Q: Which surface of the target does this binder cover? The target is Lsr2 protein from Micrococcaceae, possibly a single domain of it, and the binder is a nanobody.

Target: MMIQLPGLAPNVRYRGPKDGPDIVRHEEGEVEWTVLWARYIVDGFAVSIGWDVGHPMGDFREPNKLTIEFDEVEYGTSENPSEESFEGGITTSLLRSIPMAHARALMREHHEQLSVASVRDEWAPFPSRVETDRDYTYVAAAYVALMKVSVEPIKRLAEWTDESIDTWSARLRRARAKGILEGKGRQAKVAPAYLQTRDQIWADMRARKEKPNGH

Starting nanobody: QVQLVESGGGLVQAGGSLRLSCAASGRTDIINFVGWFRQAPGKERESVAAIIVHRGITHYADSVKGRFTISRDNSKNTVYLQMNSLKPEDTAVYYCAAGIFFGGLDYGYYHYWGQGTQVTVSS

The two are predicted to dock like this:
């Protein structure tokens, strides 16, 4: 399940891409960088909240760019909810209307989607039968990896394998009963005795995905 | 979709040097970060070094500072890890990884992983 995005106030309209941030590549001489933009119209102003993803500081939970510009084209559309804001320019009221919570949620969702896809790519395809200690180590390792990046790891695994949530829950209970999966929630881990097995499974998955010519 | 291929691993005497390479192909235009990670038998994967590819800014784990250097070629599609003054505790499988957002030393931000290359440092 995707992260729930907060609602937007009536004077705020999202203008970015439907499926995530507006990803803009920049070049200046030999230097290239990428900015992820959350784009809005707020009282007829184009408001963009940006994450310069090439910046060395921060965990990208917080934006490091903000632009606010009068947008004469957007002012003239039926989607502009308030004319009073144009007469006052960039006011304190406009600044309070900047949808920081929505922008942060959008970026967290985009990051989660990419991270979840990465886990699927690394661990799929999953075993159709889960019988051996190696199979349960596989199940546990995939769950632990997914638990780090998703709020609904069991649902994701069930969807990816076309199996029920109950099936995956039972597998994880069995892995715990065998002493293979330890801990709960985000503290879940593969037991130390099974780390070598986990590492071999991961290595086997990567080898299977590599093309013969390496390109 | 991004593919990463490591090379340059091998057996080396303590005090020696190796240079690892990570060649990226596919949608390399979206890669902003490349990191090197390593995993010794029975241990968790740990960060070694990272580079912000397009800006050339580097980060290092404390255990390798001053001995290891991460760098890139002019095309920015190949990243290197120069490992000097190698110690037996540097023995591990070394992985390169690529990220779009933040890379640094947090492996949770890396979305694409190579197959790994073995580095063995004998005493």
């Amino acid at each position: 399940m995707m992260i729930q995005l907060p609602g937007l106030a009536p004077n705020v309209r999202y203008r970015g891409p439907k499926d995530g941030p507006d990803i803009v590549r920049h070049e200046e001489g030999e230097v290239e960088w990428t900015v992820l933009w959350a784009r809005y119209i707020v009282d007829g102003f184009a408001v963009s909240i940006g994450w310069d993803v090439g910046h060395p500081m921060g965990d990208f939970r917080e934006p490091n760019k903000l632009t606010i510009e009068f947008d004469e084209v957007e002012y003239g559309t039926s989607e502009n909810p308030s004319e009073e804001s144009f007469e006052g320019g960039i006011t304190t009221s406009l600044l309070r209307s900047i949808p920081m919570a929505h922008a942060r949620a959008l970026m967290r969702e985009h990051h989660e989607q990419l991270s979840v896809a990465s886990v699927r790519d690394e661990w799929a395809p999953f075993p159709s039968r889960v019988e051996t200690d190696r199979d349960y180590t596989y199940v546990a390792a995939a769950y632990v990896a997914l638990m780090k990046v998703s709020v609904e790891p069991i649902k994701r695994l069930a969807e990816w394998t076309d199996e029920s949530i109950d099936t995956w829950s039972a597998r994880l209970r069995r892995a715990r009963a065998k002493g293979i999966l330890e801990g709960k929630g985000r503290q879940a881990k593969v037991a130390p005795a099974y780390l070598q097995t986990r590492d071999q499974i991961w290595a086997d998955m990567r080898a299977r995905k590599e093309k013969p010519n390496g390109h | 979709q991004v593919q990463l291929v490591e090379s340059g691993g091998g057996l080396v005497q303590a005090g020696g040097s190796l240079r690892l390479s990570c060649a990226a192909s596919g949608r390399t235009d979206i890669i902003n970060f490349v990191g090197w990670f390593r995993q010794a038998p029975g241990k968790e994967r740990e960060s070694v070094a990272a580079i912000i590819v397009h800006r050339g800014i580097t980060h290092y784990a404390d255990s390798v500072k001053g001995r290891f250097t991460i760098s890139r070629d002019n095309s920015k599609n190949t990243v290197y890890l120069q490992m000097n003054s190698l110690k037996p505790e540097d023995t591990a499988v070394y992985y390169c990884a690529a990220g779009i957002f933040f890379g640094g030393l947090d492996y949770g931000y890396y979305h694409y992983w190579g197959q790994g290359t073995q580095v063995t440092v004998s005493s």

A: It spans target strands around Trp33 and Asp52, the loop from Val53 to Phe60, and helices bearing His111, Lys148 and Trp202. Numbering runs sequentially along each chain, without an antibody scheme. Every structure and binding outcome here is computed, not measured.

Q: I can only afford designs that improve binding. Does combining Ile31Val, Phe102Tyr and Gly108Asp qualify?

A: It qualifies; predicted binding goes up, and this becomes the current lead. In the binder's CDR3 loop, Gly108 only grazes target His111 and Ser115, whereas Asp108 forms a salt bridge with target Lys148. Nearby, the ring at binder position 102 moves from target Phe60 to Pro56, while binder Phe101 picks up target Val53 and Phe60. Position 31, in CDR1, has no lasting contact either way. The new charge pair is a plausible help, but the swaps arrive together, so none can claim the credit.

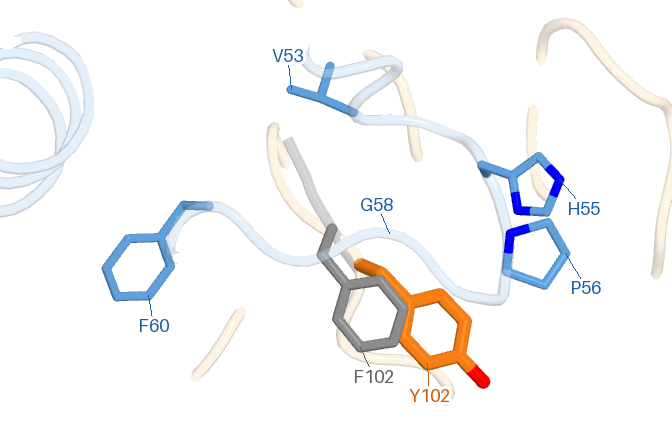
Phe102Tyr near target Val53, Pro56 and Phe60, with the old side chain gray, the new one orange and target residues blue. These views use one predicted model apiece and draw its polar contacts as dashes; the description keeps to bonds found in a majority of the models.

Q: Does Tyr102Asn undermine what the current lead does well?

A: No, it is predicted to keep pace, and the lead stays as it is. The tyrosine rests against target Pro56, while the smaller asparagine hydrogen bonds to that proline's backbone. The polar contact may make up for the lost ring packing.

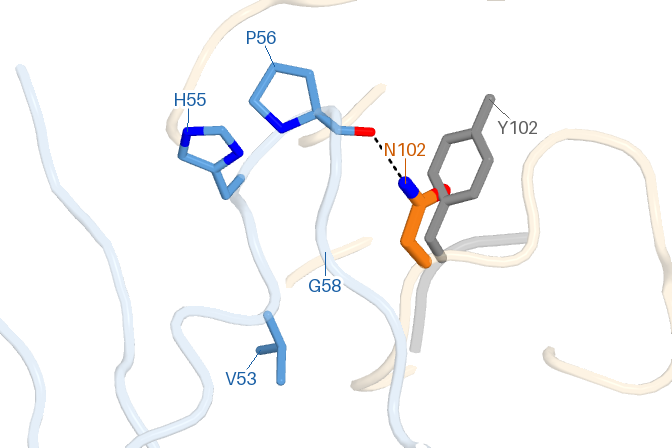
Tyr102Asn beside target Val53, His55, Pro56 and Gly58.

Q: Sum up what Tyr102Val means for binding.

A: Unaltered binding is expected, so Tyr102 stays. Valine trades the contact with target Pro56 for packing against target Gly54 and Phe60. With aromatic, polar and branched side chains faring alike, this loop seems to offer several equivalent resting places.

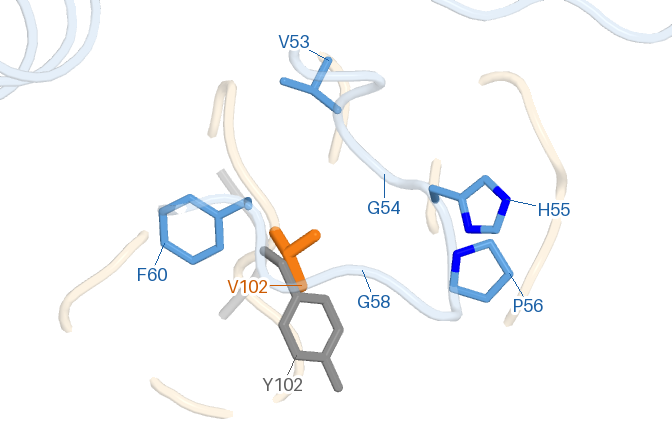
Tyr102Val with target Gly54, Pro56 and Phe60.

Q: Would Phe101Leu, next door in CDR3, tighten or loosen the grip?

A: Probably neither, by the prediction, and the lead keeps Phe101. Both side chains touch target Leu36 and His111, but leucine exchanges target Val53 and Phe60 for His110 and Leu114. A sizeable hydrophobic group apparently serves here even without a ring.

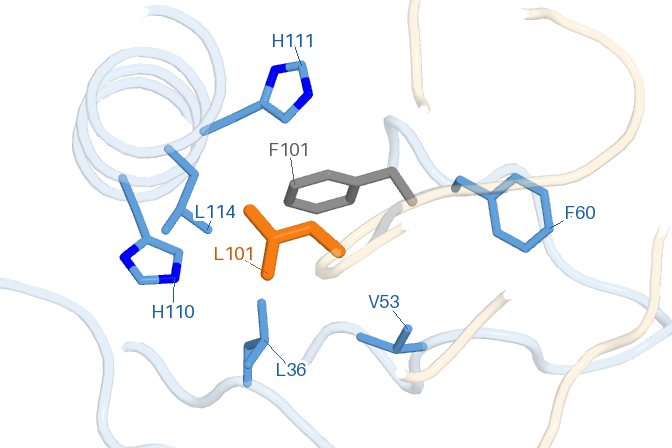
Phe101Leu among target Leu36, Val53, Phe60, His110, His111 and Leu114.

Q: Does Asp108Ile earn a place in my budget?

A: It doesn't; computed binding is flat, and Asp108 remains. The salt bridge to target Lys148 gives way to packing against the same lysine, and binder Tyr109 gains contact with target Phe60. Lysine has a hydrocarbon stem beneath its charged tip, which may explain why it accepts either partner.

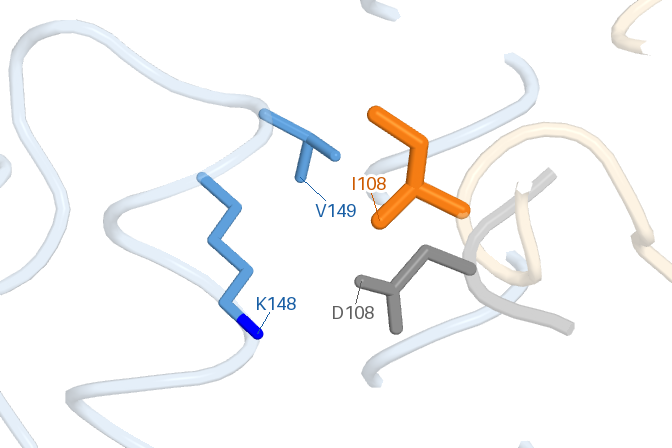
Asp108Ile next to target Lys148 and Val149.

Q: In CDR2, does Ile52Ser undercut the current lead?

A: No, it holds level in the model, though it isn't carried forward. Isoleucine lies against target Gly54 and Pro56, while serine scarcely reaches Gly54. Elsewhere, salt bridges to target Glu32 and Lys148 disappear, but binder Phe33 meets target Gly54 and binder His54 gains a hydrogen bond to target Glu32. Those changes may balance out.

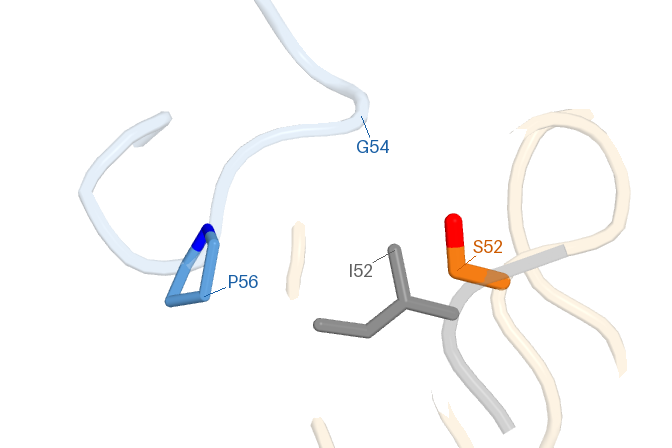
Ile52Ser facing target Gly54 and Pro56.

Q: What is the binding consequence of Asn32Ile, in CDR1?

A: Enhanced binding is predicted, making this the current lead. Both residues sit against target Val53, and a nonpolar isoleucine is plausibly a better neighbour for valine than an amide that prefers water. Changes elsewhere may contribute too: binder Ile30 reaches target Leu114, and binder Asn74 hydrogen bonds to target Glu32 as binder Lys76 lets go of it.

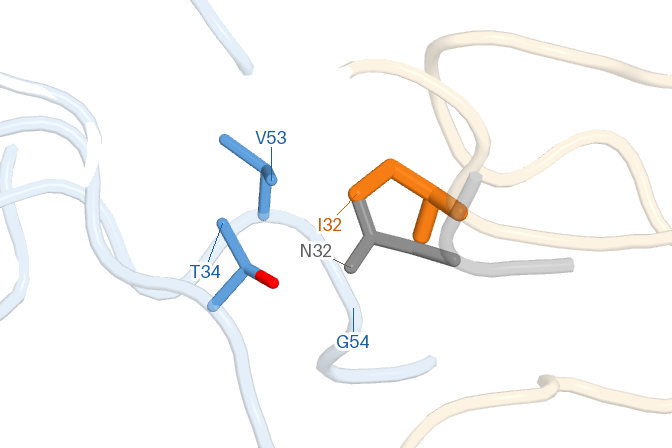
Asn32Ile alongside target Thr34, Val53 and Gly54.

Q: Would Arg55Tyr make the hold tighter or looser?

A: Far looser, the prediction says, so Arg55 stays. This CDR2 arginine lies against target Trp33 and forms a salt bridge with target Asp52. Tyrosine offers a ring but no positive charge, which may be the trouble. The design yields no reliable binding position, so its new contacts can't be described.

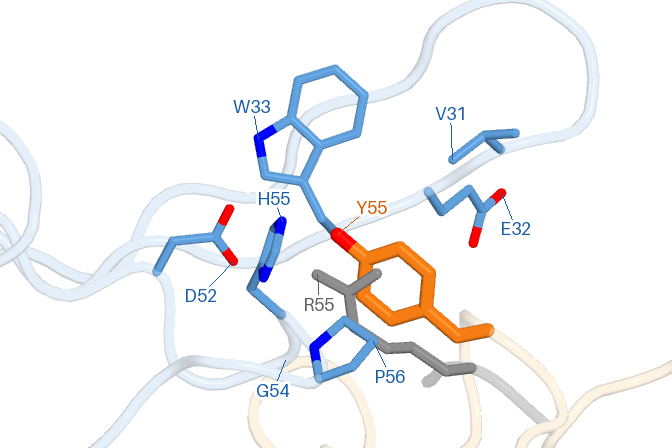
Arg55Tyr with target Trp33, Asp52 and His55.

Q: Is a design with Phe101Lys, His111Tyr and Tyr112His worth paying for?

A: It isn't; modelled binding goes down, and these CDR3 swaps are dropped. Binder Phe101 contacts target Val53, Phe60 and His111, whereas lysine only brushes the last. The binder's own His111 touches target Ser118 and Val119 and hydrogen bonds to target Glu122; tyrosine holds only Ser118, through packing and a backbone hydrogen bond. Binder position 112 loses most of its contact with that serine. A charge in a hydrophobic patch could be costly, but the swaps' effects can't be separated.

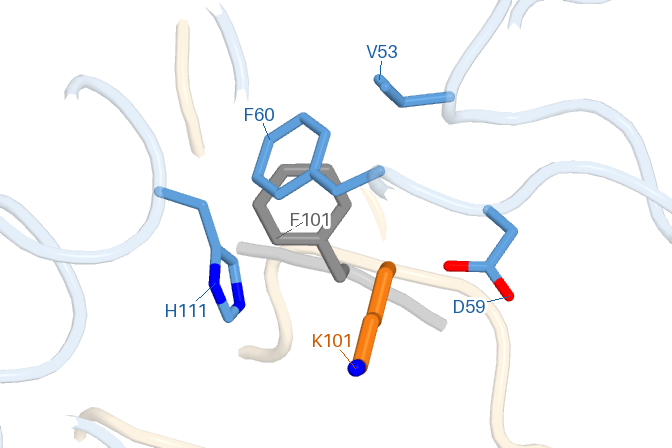
Phe101Lys near target Val53, Asp59, Phe60 and His111.

Q: Does going back to glycine, with Asp108Gly, undermine the current lead?

A: Yes, it weakens predicted binding, so Asp108 is kept. The salt bridge to target Lys148 goes, and the binder shifts, with the glycine's backbone hydrogen bonding to target His111 and Ser115. Binder Ile30 also leaves target Leu114. Since isoleucine is tolerated here in an earlier lead, lost charge alone is an unlikely explanation. Having a side chain may steady the loop where flexible glycine cannot.

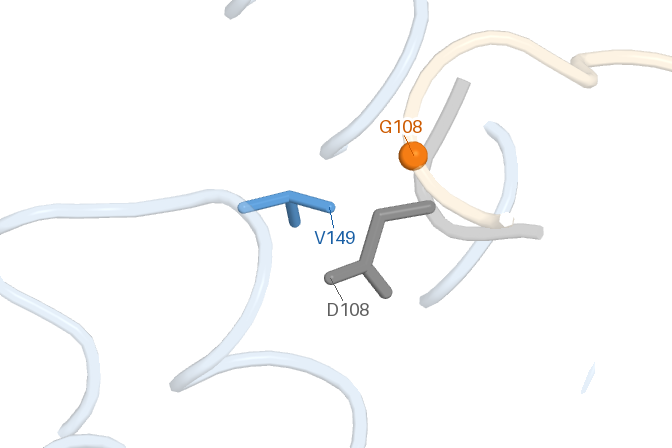
Asp108Gly near target Val149, with the old binder laid onto the new pose.

Q: Summarise the effect of His111Ser in the binder.

A: Reduced binding is expected, and the histidine stays. It fits against target Ser118 and Val119 and hydrogen bonds to target Glu122, while serine merely skims Ser118 and Glu122. Binder Trp113 also loses its hydrogen bond to that glutamate. Serine is polar, but seems too short to engage this helix.

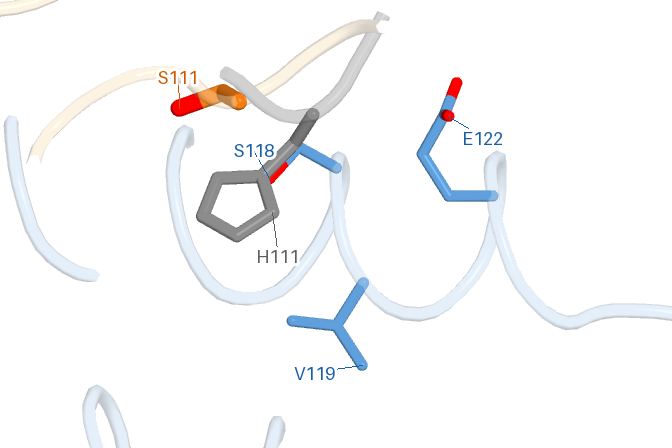
His111Ser opposite target Ser118, Val119 and Glu122.

Q: Does Ile52Asn tighten the grip or loosen it?

A: It tightens the predicted grip greatly and becomes the current lead. Where isoleucine simply leans on target Gly54, asparagine hydrogen bonds to its backbone. Glycine leaves its backbone accessible, and an amide may have the reach and geometry that serine lacks here. Binder Arg72 also gains a hydrogen bond to the backbone of target Glu30, and binder Phe101 trades target Val53 for Leu114.

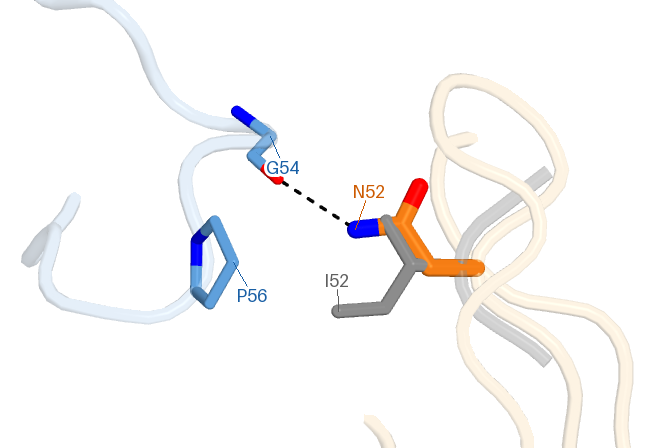
Ile52Asn beside target Gly54 and Pro56.

Q: Do Asp29Gln, Arg55Leu and His111Ser together qualify for my budget?

A: They don't; computed binding falls sharply, and the lead is unchanged. Binder Asp29, in CDR1, has no stable contact to lose. Leucine at 55, however, cannot reproduce the salt bridge to target Asp52, and serine at 111 removes the ring that reaches target Glu122. No trustworthy pose emerges, so the new contacts are unknown. The earlier single swaps make positions 55 and 111 the likelier causes.

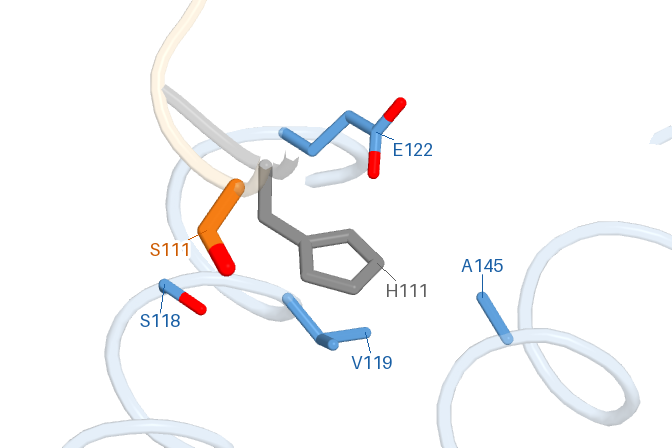
His111Ser near target Ser118, Val119 and Glu122, with the variant laid onto the earlier design's pose.

Q: Would Ile30Phe, His111Asn and Tyr112His undo any of the current lead's strengths?

A: Yes, they badly undermine predicted binding, and none is kept. Binder position 30 moves from target Leu114 to Ile23. Asparagine at 111 makes a backbone hydrogen bond with target Ser118 but gives up target Val119 and Glu122. Binder Tyr112 rests on target Ser118 and Asp121, whereas histidine only grazes target Leu114 and Ser118. All three retreat from the same helix, which may explain their joint cost.

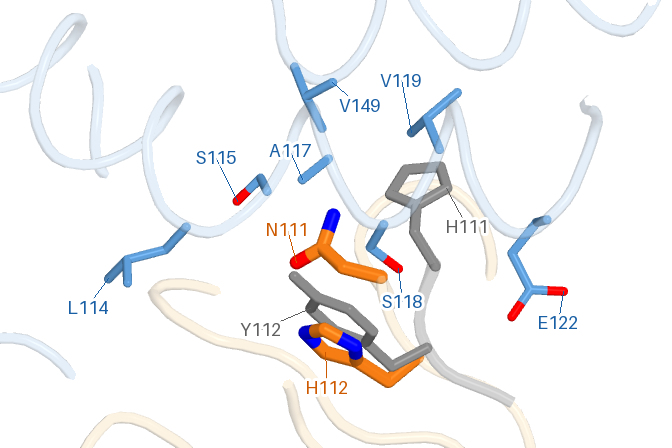
His111Asn and Tyr112His along target Leu114, Ser118, Val119 and Glu122.

Q: How would you sum up Ile30Pro, Ile32Asn and Tyr107Phe together?

A: Greatly reduced binding in the model, so the lead stands. Proline at 30 loses the contact with target Leu114, and asparagine at 32 hardly meets target Val53, reversing an earlier favorable swap. In CDR3, binder Tyr107 hydrogen bonds to target Arg198, while phenylalanine, lacking the hydroxyl, makes no lasting contact. How much each loss matters is unresolved.

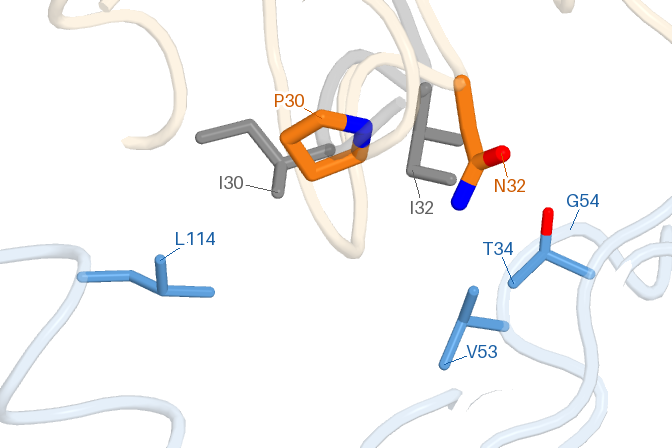
Ile32Asn and Ile30Pro with target Thr34, Val53, Gly54 and Leu114.

Q: Which design comes out best overall?

A: The one carrying Ile31Val, Asn32Ile, Ile52Asn, Phe102Tyr and Gly108Asp. It is predicted to bind far better than the start, with a confidently modelled interface.

Its sequence: QVQLVESGGGLVQAGGSLRLSCAASGRTDIVIFVGWFRQAPGKERESVAAINVHRGITHYADSVKGRFTISRDNSKNTVYLQMNSLKPEDTAVYYCAAGIFYGGLDYDYYHYWGQGTQVTVSS

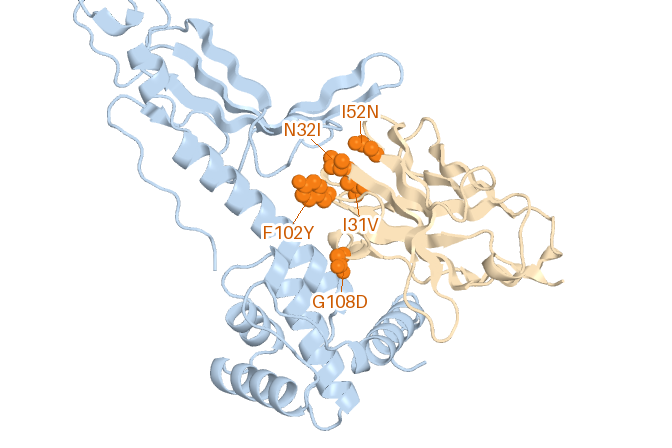
The whole final complex, with the target pale blue, the binder pale orange and side chains that differ from the start as orange spheres.

Q: So what does this target want from a binder?

A: The predictions favor asparagine at binder position 52 to bond with the backbone of target Gly54, and hydrophobic isoleucine at 32 against target Val53. They favor keeping binder Arg55 for target Asp52 and Trp33, and binder His111 for target Ser118, Val119 and Glu122. Binder position 101 suits a large hydrophobic residue, 108 takes aspartate or isoleucine beside target Lys148, and 102 is permissive. Binder framework residues Arg45, Tyr95 and Trp113 gather around target Trp202, though no swap tests them.

The predictions argue against tyrosine at 55, glycine at 108 and serine at 111. Less certainly, because the evidence comes from combined swaps, they also discourage a charge at 101 and giving up the contacts of binder Ile30, Tyr107 and Tyr112.